# Changing a nanobody against a Bradyrhizobium DNA methyltransferase

The target is a site-specific DNA-methyltransferase (adenine-specific) from Bradyrhizobium.

Target sequence: MTNTDLIEQSFAIAWSVLERTGELGEPNWSANFLLDEIIERFRCGERRRLVLSNYAIDAYRRQPIKLVS

Starting nanobody, numbered sequentially along the chain: QVKLEESGGGLVQAGRSLRLSCAASEHTSDIIVMGWFRQAPGKERESVAVILVANDATSYADSVKGRFTISRDNAKKTLYLQMNSLKPEDTAVYYCAARSLAYPDEYSWGQGTQVTVSS

Computed backbone of the complex, before any changes:
């Protein structure tokens, strides 16, 4: 599995969870936020797919306003 | 950097349809998400739709749900936006955007294509 595959899969998992719960806000803001969180944690050394996705989900849920940038 | 070229914009009457295309080239194997944005004069750029490369999952702004469809052709590296039931409020410059791990800190953007919807 490449690093791209890991980030892509982690992003897709986080997206799917938030979509199923009806939590996704503006589409491109949401995509960018989740990717930024996953890439940041990946750069800090995390390589476990579900840890990356859960980190992104938890960070997303802490945002009071999900705006288009 | 990823190169993005939009096409398909133009002048169209309300109630009609347009299909926008965006051809991606260079470093396309690292693209993870693609999307469409739009900007009307004097307004901030707003998100229209997004598609995830991994599984083709999509999401839409509330203002376009049920009228616009985002899709892509991986073999051609082309992103599409099918715009049905167009309204004057859809008038804007439409931008294709992509997020690539080759350039992970920023979007790649096309130059934009004008869509004008007349009454």

All structures and binding effects here are model predictions, and none is an experimental measurement.

## Step 1: p.Thr58His

As a variant of the starting design, p.Thr58His is a stronger predicted binder. Thr58, in CDR2, has no steady target contact, while histidine just grazes the target's Trp15 and Glu19. Such faint contacts do little to explain the gain. This variant becomes the working design.

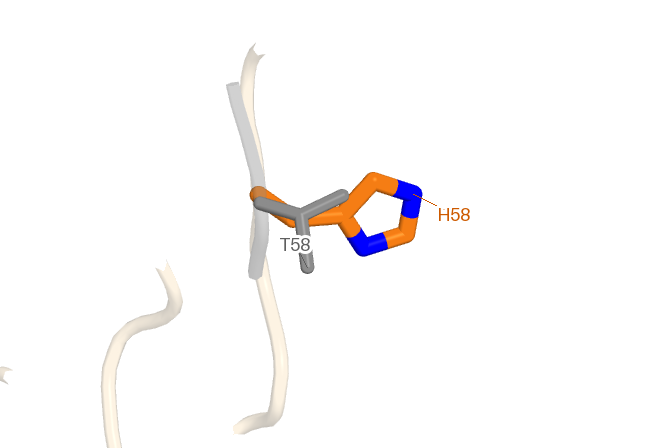
The p.Thr58His site, with the old side chain gray and the new one orange; target residues, blue in other close-ups, are too distant to be drawn. Here and below, any dashes link polar atoms that lie close in one sampled model; the text counts only contacts that most of the models share.

## Step 2: p.Leu52Val

Binding-wise, the p.Leu52Val variant is predicted to be impaired. Leu52, in CDR2, lies against the target's Phe11, Ala12 and Trp15. The shorter valine keeps both aromatic partners but loses Ala12, perhaps leaving this hydrophobic patch less well covered. Leucine stays.

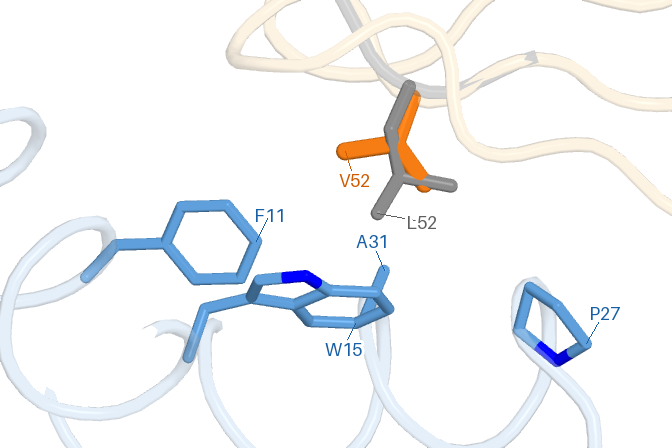
The p.Leu52Val change near target Phe11, Trp15, Pro27 and Ala31, with the old binder laid onto the new pose.

## Step 3: p.Ser59Ile

If p.Ser59Ile goes ahead, the working design is expected to be by far the better binder. Ser59, in CDR2, sits against the target's Trp15 and Pro27. With isoleucine, the nanobody cannot be placed reliably, so its new contacts are unknown. The site may be too tight for a larger, branched side chain, and serine is kept.

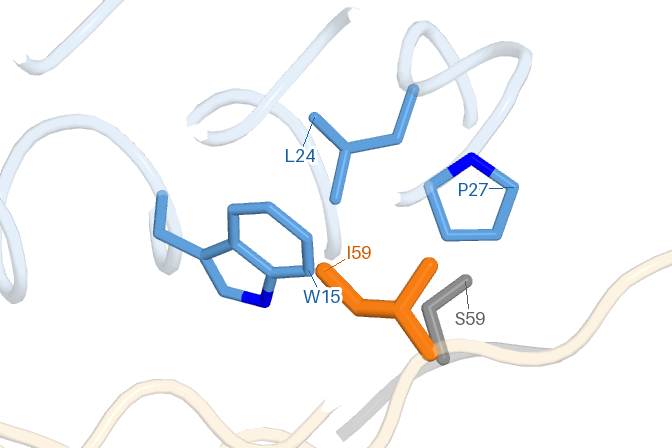
The p.Ser59Ile variant laid onto the earlier pose, near target Trp15, Leu24 and Pro27.

## Step 4: p.Arg99His

The p.Arg99His variant is a much weaker predicted binder than the working design. Arg99, in CDR3, hydrogen-bonds to the target's Asn32, rests on Leu35 and forms a salt bridge with Asp36. Histidine yields no dependable pose. Being shorter and mostly neutral, it probably cannot do all these jobs, so arginine remains.

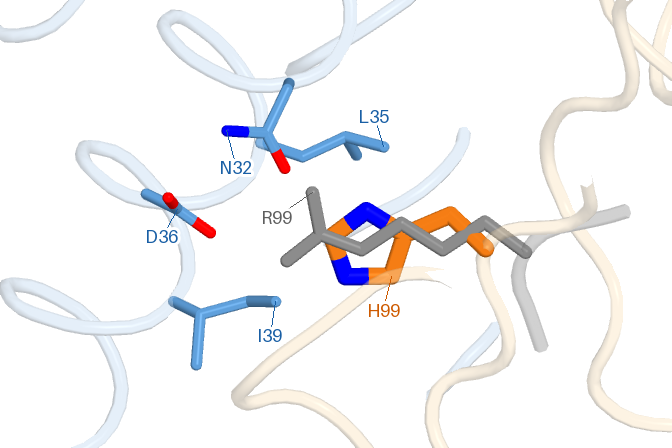
The p.Arg99His change beside target Asn32, Leu35, Asp36 and Ile39.

## Step 5: p.Asp30Ser and p.Arg99Phe

With p.Asp30Ser and p.Arg99Phe, predicted binding is severely impaired. The binder's Asp30, in CDR1, only brushes target Thr4, and the variant's placement is uncertain. Phenylalanine offers neither a charge for target Asp36 nor a hydrogen bond for Asn32, making it the likelier cause, though the changes are not tested separately. Both are dropped.

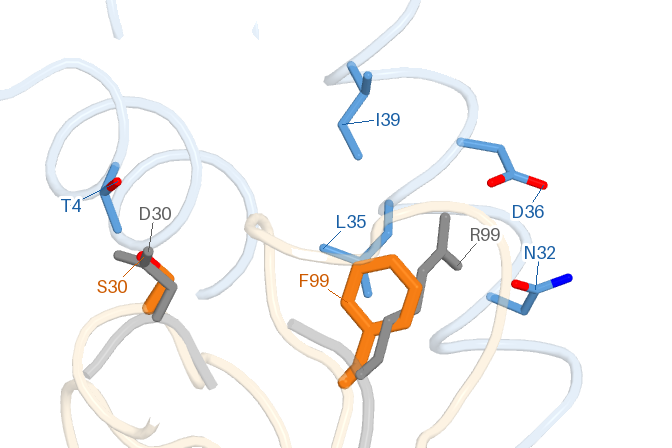
The p.Arg99Phe and p.Asp30Ser changes with target Thr4, Asn32, Leu35, Asp36 and Ile39.

## Step 6: p.Ser59Met and p.Arg99Asn

If p.Ser59Met and p.Arg99Asn go ahead, the working design remains much the better binder in the model. No trustworthy arrangement emerges. Methionine may crowd serine's place by target Trp15 and Pro27, while asparagine, though polar, lacks arginine's reach and charge for target Asp36. Either could account for the loss, and neither is kept.

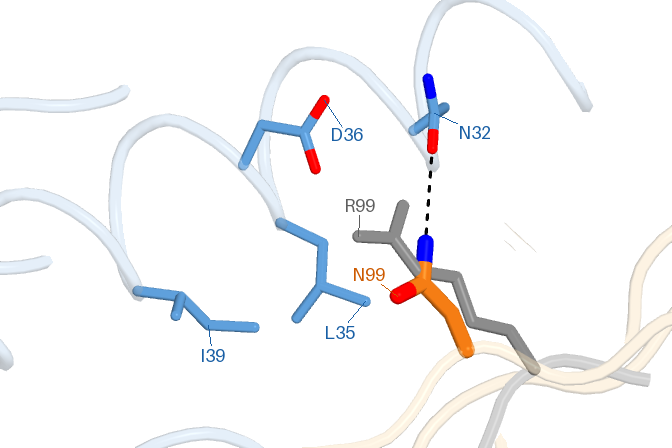
The p.Arg99Asn change among target Asn32, Leu35, Asp36 and Ile39.

## Step 7: p.Ile32Trp and p.Leu52Tyr

As a variant of the working design, p.Ile32Trp with p.Leu52Tyr is a far weaker computed binder. Ile32, in CDR1, contacts the target's Glu8 and Leu35, and the binder's Leu52 covers target Phe11, Ala12 and Trp15. The aromatic replacements leave the pose unresolved, possibly because one or both rings will not fit against the target's helices. The pair is discarded.

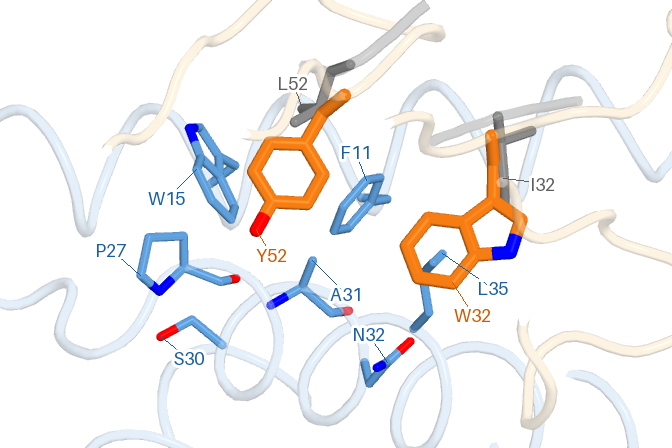
The p.Leu52Tyr and p.Ile32Trp variant laid onto the earlier pose, near target Phe11, Trp15, Pro27, Ala31 and Leu35.

## Step 8: p.Ala57Gly and p.His58Thr

Binding-wise, the variant with p.Ala57Gly and p.His58Thr is modelled as impaired. Before and after, both CDR2 positions skim target Trp15, and position 58 also skims Glu19, so the contacts offer no explanation. Undoing step 1 plausibly contributes, and glycine may loosen the loop. Ala57 and His58 stay.

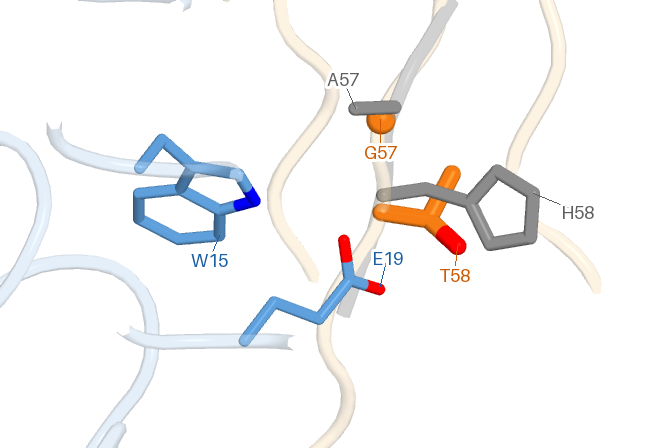
The p.His58Thr and p.Ala57Gly changes near target Trp15 and Glu19.

## Step 9: p.Leu52Gly

If p.Leu52Gly goes ahead, the working design is roughly matched in predicted binding. Glycine gives up leucine's packing, retaining only a light touch on target Phe11 and Trp15. However, the binder's Ile32 now reaches Phe11, and its Ala57 settles against Trp15 and forms a backbone hydrogen bond to it.

These gains may offset the losses, which also include binder Val50's contact with target Asn28 and binder Asp105's salt bridge with target Arg43. Side-chain size alone evidently does not govern position 52. With no clear gain, leucine is retained.

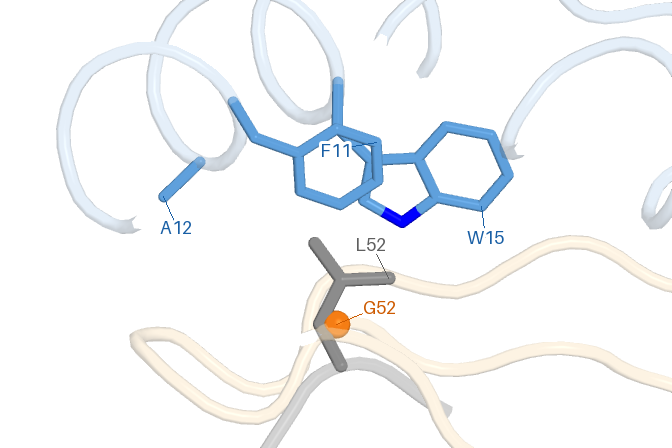
The p.Leu52Gly change facing target Phe11, Ala12 and Trp15.

## Step 10: p.Leu52Val and p.Asn55Tyr

The variant with p.Leu52Val and p.Asn55Tyr is a stronger predicted binder than the working design. In CDR2, Asn55 scarcely reaches target Ala12, whereas tyrosine lays its ring against Phe11 and Trp15. The pose shifts, and the binder's Val52 now meets target Trp15, Pro27 and Ala31.

The binder's Ile32 trades target Glu8 for Phe11, and its Ala57 gains Pro27. Binder Ser47 and Val50 lose packing on target Asn28 and Pro27, respectively, and binder Asp30 comes near the like-charged target Glu8.

Valine alone was unfavorable in step 2, so the gain appears to need tyrosine, which may take over the aromatic patch while valine fits beside it. Both changes are carried forward.

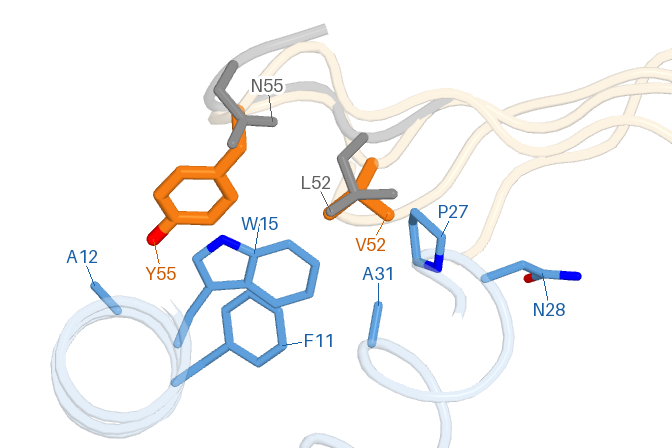
The p.Leu52Val and p.Asn55Tyr changes near target Phe11, Trp15, Pro27 and Ala31, with the old binder laid onto the new pose.

## Step 11: p.Asp30Val and p.Val33Leu

With p.Asp30Val and p.Val33Leu, both in CDR1, computed binding is improved. Valine at position 30 removes the negative charge near target Glu8 and packs against that residue instead. Val33 only grazes target Asn28, Ala31 and Asn32, while the longer leucine sits firmly on Ala31 and Asn32. Less repulsion and better filling could each help. Both changes join the working design.

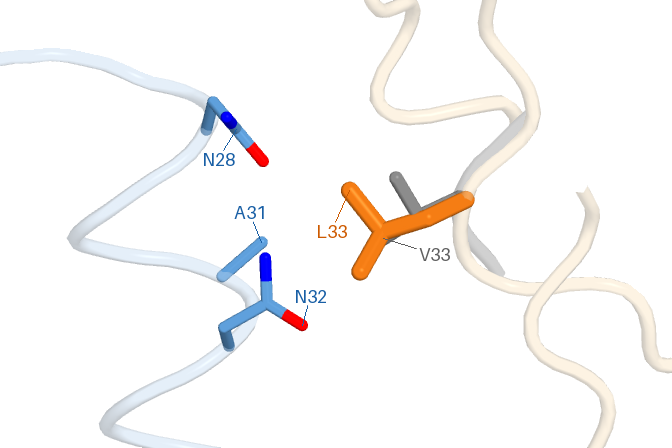
The p.Val33Leu change beside target Asn28, Ala31 and Asn32.

## Step 12: p.Val30Ala and p.Val50Tyr

If p.Val30Ala and p.Val50Tyr go ahead, the working design is predicted to be the better binder by a wide margin. Alanine loses valine's contact with target Glu8 and merely brushes Thr4. Tyr50, in CDR2, touches target Asn28 as valine did. Meanwhile, binder Leu33 loses its packing on target Asn32, and binder Arg99 its packing on Leu35. The bulky ring may hold these residues off the surface, though its effect is not isolated. Both valines stay.

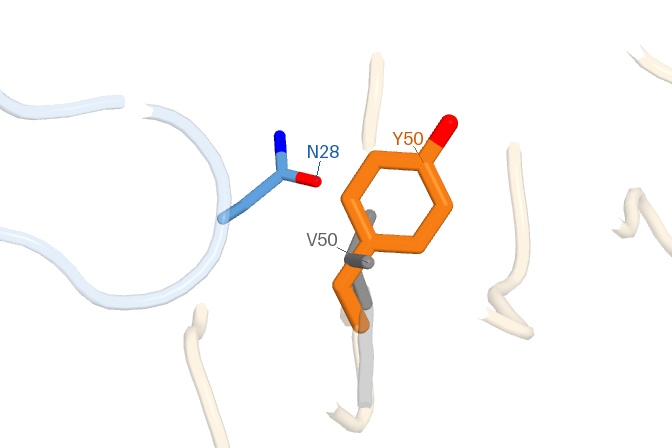
The p.Val50Tyr change next to target Asn28.

## Step 13: p.Val52Pro and p.Ala57Asn

As a variant of the working design, p.Val52Pro with p.Ala57Asn is expected to be a much weaker binder. Proline contacts target Phe11 and Trp15 but loses Pro27 and Ala31, and Asn57 gives up alanine's hold on Trp15 and Pro27. Binder Tyr55 also leaves target Phe11, and binder Leu33 leaves Asn32.

Binder Val50 moves from target Asn28 to Pro27, and framework residues Phe37 and Ser47 gain Asn28, apparently without compensating. A constrained backbone or a polar group on this hydrophobic patch could be responsible. Neither change is kept.

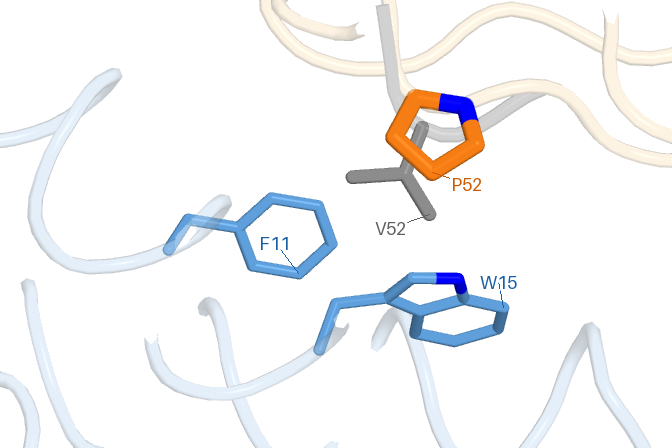
The p.Val52Pro change near target Phe11 and Trp15, with the old binder laid onto the new pose.

## Step 14: p.Ser59Asp and p.Leu101Val

Binding-wise, the variant with p.Ser59Asp and p.Leu101Val is heavily impaired in the model. In the current pose, binder Ser59 hydrogen-bonds to target Glu26 and the Asn28 backbone. Aspartate keeps the backbone bond and lies against Pro27 and Asn28, but faces Glu26 with a like charge. In CDR3, shortening Leu101 preserves contact with target Thr4 and Glu8 but loses Ile7. Repulsion and lost packing may both matter, and the pair is dropped.

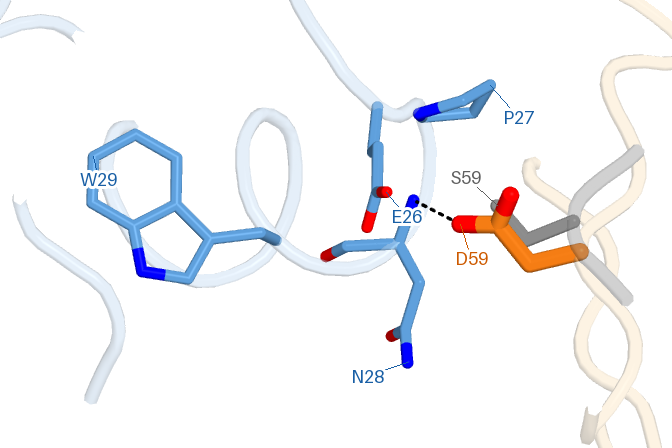
The p.Ser59Asp change beside target Glu26, Pro27, Asn28 and Trp29.

## Step 15: p.Arg99Thr

If p.Arg99Thr goes ahead, the working design is expected to remain a far better binder. The threonine variant has no reliable placement. A short, neutral side chain presumably cannot reproduce arginine's links to target Asn32, Leu35 and Asp36, so Arg99 stays.

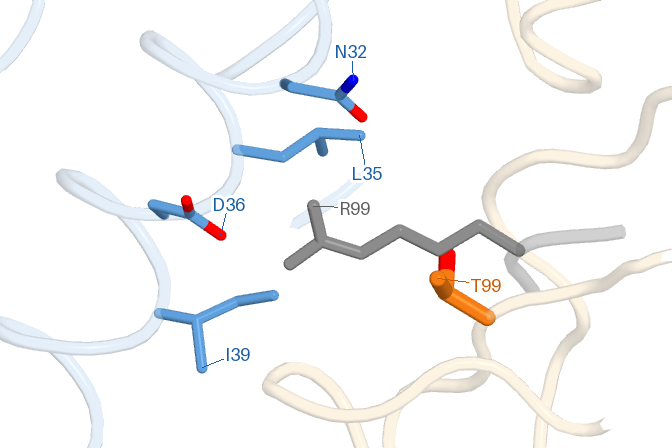
The p.Arg99Thr change with target Asn32, Leu35, Asp36 and Ile39.

## Step 16: p.Ala57Gly and p.Pro104Val

The variant with p.Ala57Gly and p.Pro104Val is a far weaker predicted binder than the working design. Glycine loses alanine's packing on target Trp15 and Pro27, only skimming Trp15. Val104, in CDR3, contacts target Ile39 as proline did. Binder Tyr55 gains target Ala12, and binder Ser59 gains Pro27 but loses its bond to the Asn28 backbone. Both changes could make their loops more flexible, and neither is adopted.

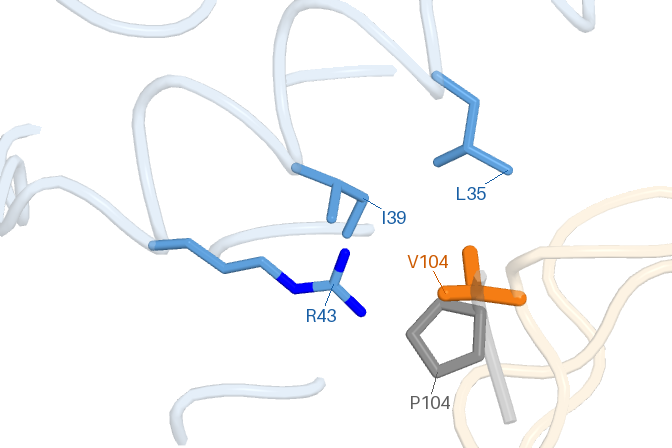
The p.Pro104Val change near target Leu35, Ile39 and Arg43.

## The final design

The best design comes from step 11 and carries p.Asp30Val, p.Val33Leu, p.Leu52Val, p.Asn55Tyr and p.Thr58His. It is predicted to bind far better than the start, with a confidently modelled interface.

Final sequence: QVKLEESGGGLVQAGRSLRLSCAASEHTSVIILMGWFRQAPGKERESVAVIVVAYDAHSYADSVKGRFTISRDNAKKTLYLQMNSLKPEDTAVYYCAARSLAYPDEYSWGQGTQVTVSS

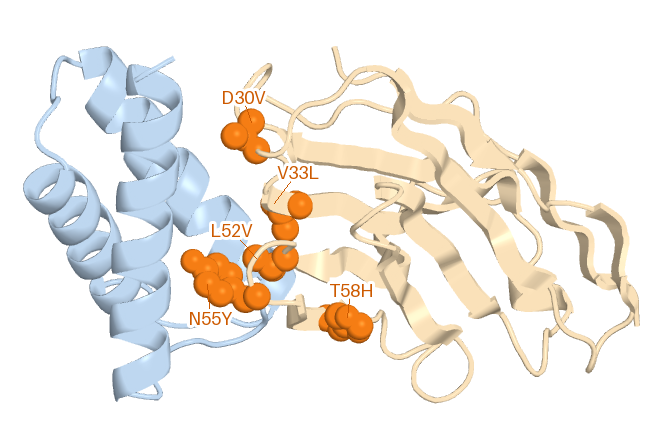
The final complex, with the target pale blue, the binder pale orange and side chains that differ from the start as orange spheres.

## What this target wants from a binder

The predictions favor hydrophobic cover over the target's Phe11, Trp15, Pro27 and Ala31, supplied by the binder's aromatic Tyr55 and compact Ile32, Val52 and Ala57. Around this patch, binder Val30, Leu33, Val50 and Leu101 provide aliphatic packing. Histidine is preferred to threonine at binder position 58, for unclear reasons.

Among polar residues, the models favor long, positive Arg99 opposite target Asn32 and Asp36, and small, neutral Ser59 beside target Glu26 and Asn28. Every variant replacing either fares far worse. In CDR3, Pro104 also rests on target Ile39, Asp105 pairs with Arg43, and Tyr107 hydrogen-bonds to Asn32.

The predictions argue against bulk at binder position 59. More tentatively, since these changes come in pairs, they disfavor negative charge near target Glu8 or Glu26, large rings at binder positions 32, 50 and 52, and glycine or asparagine at 57. Position 52 is best chosen together with its neighbors, as valine is favored there only alongside Tyr55.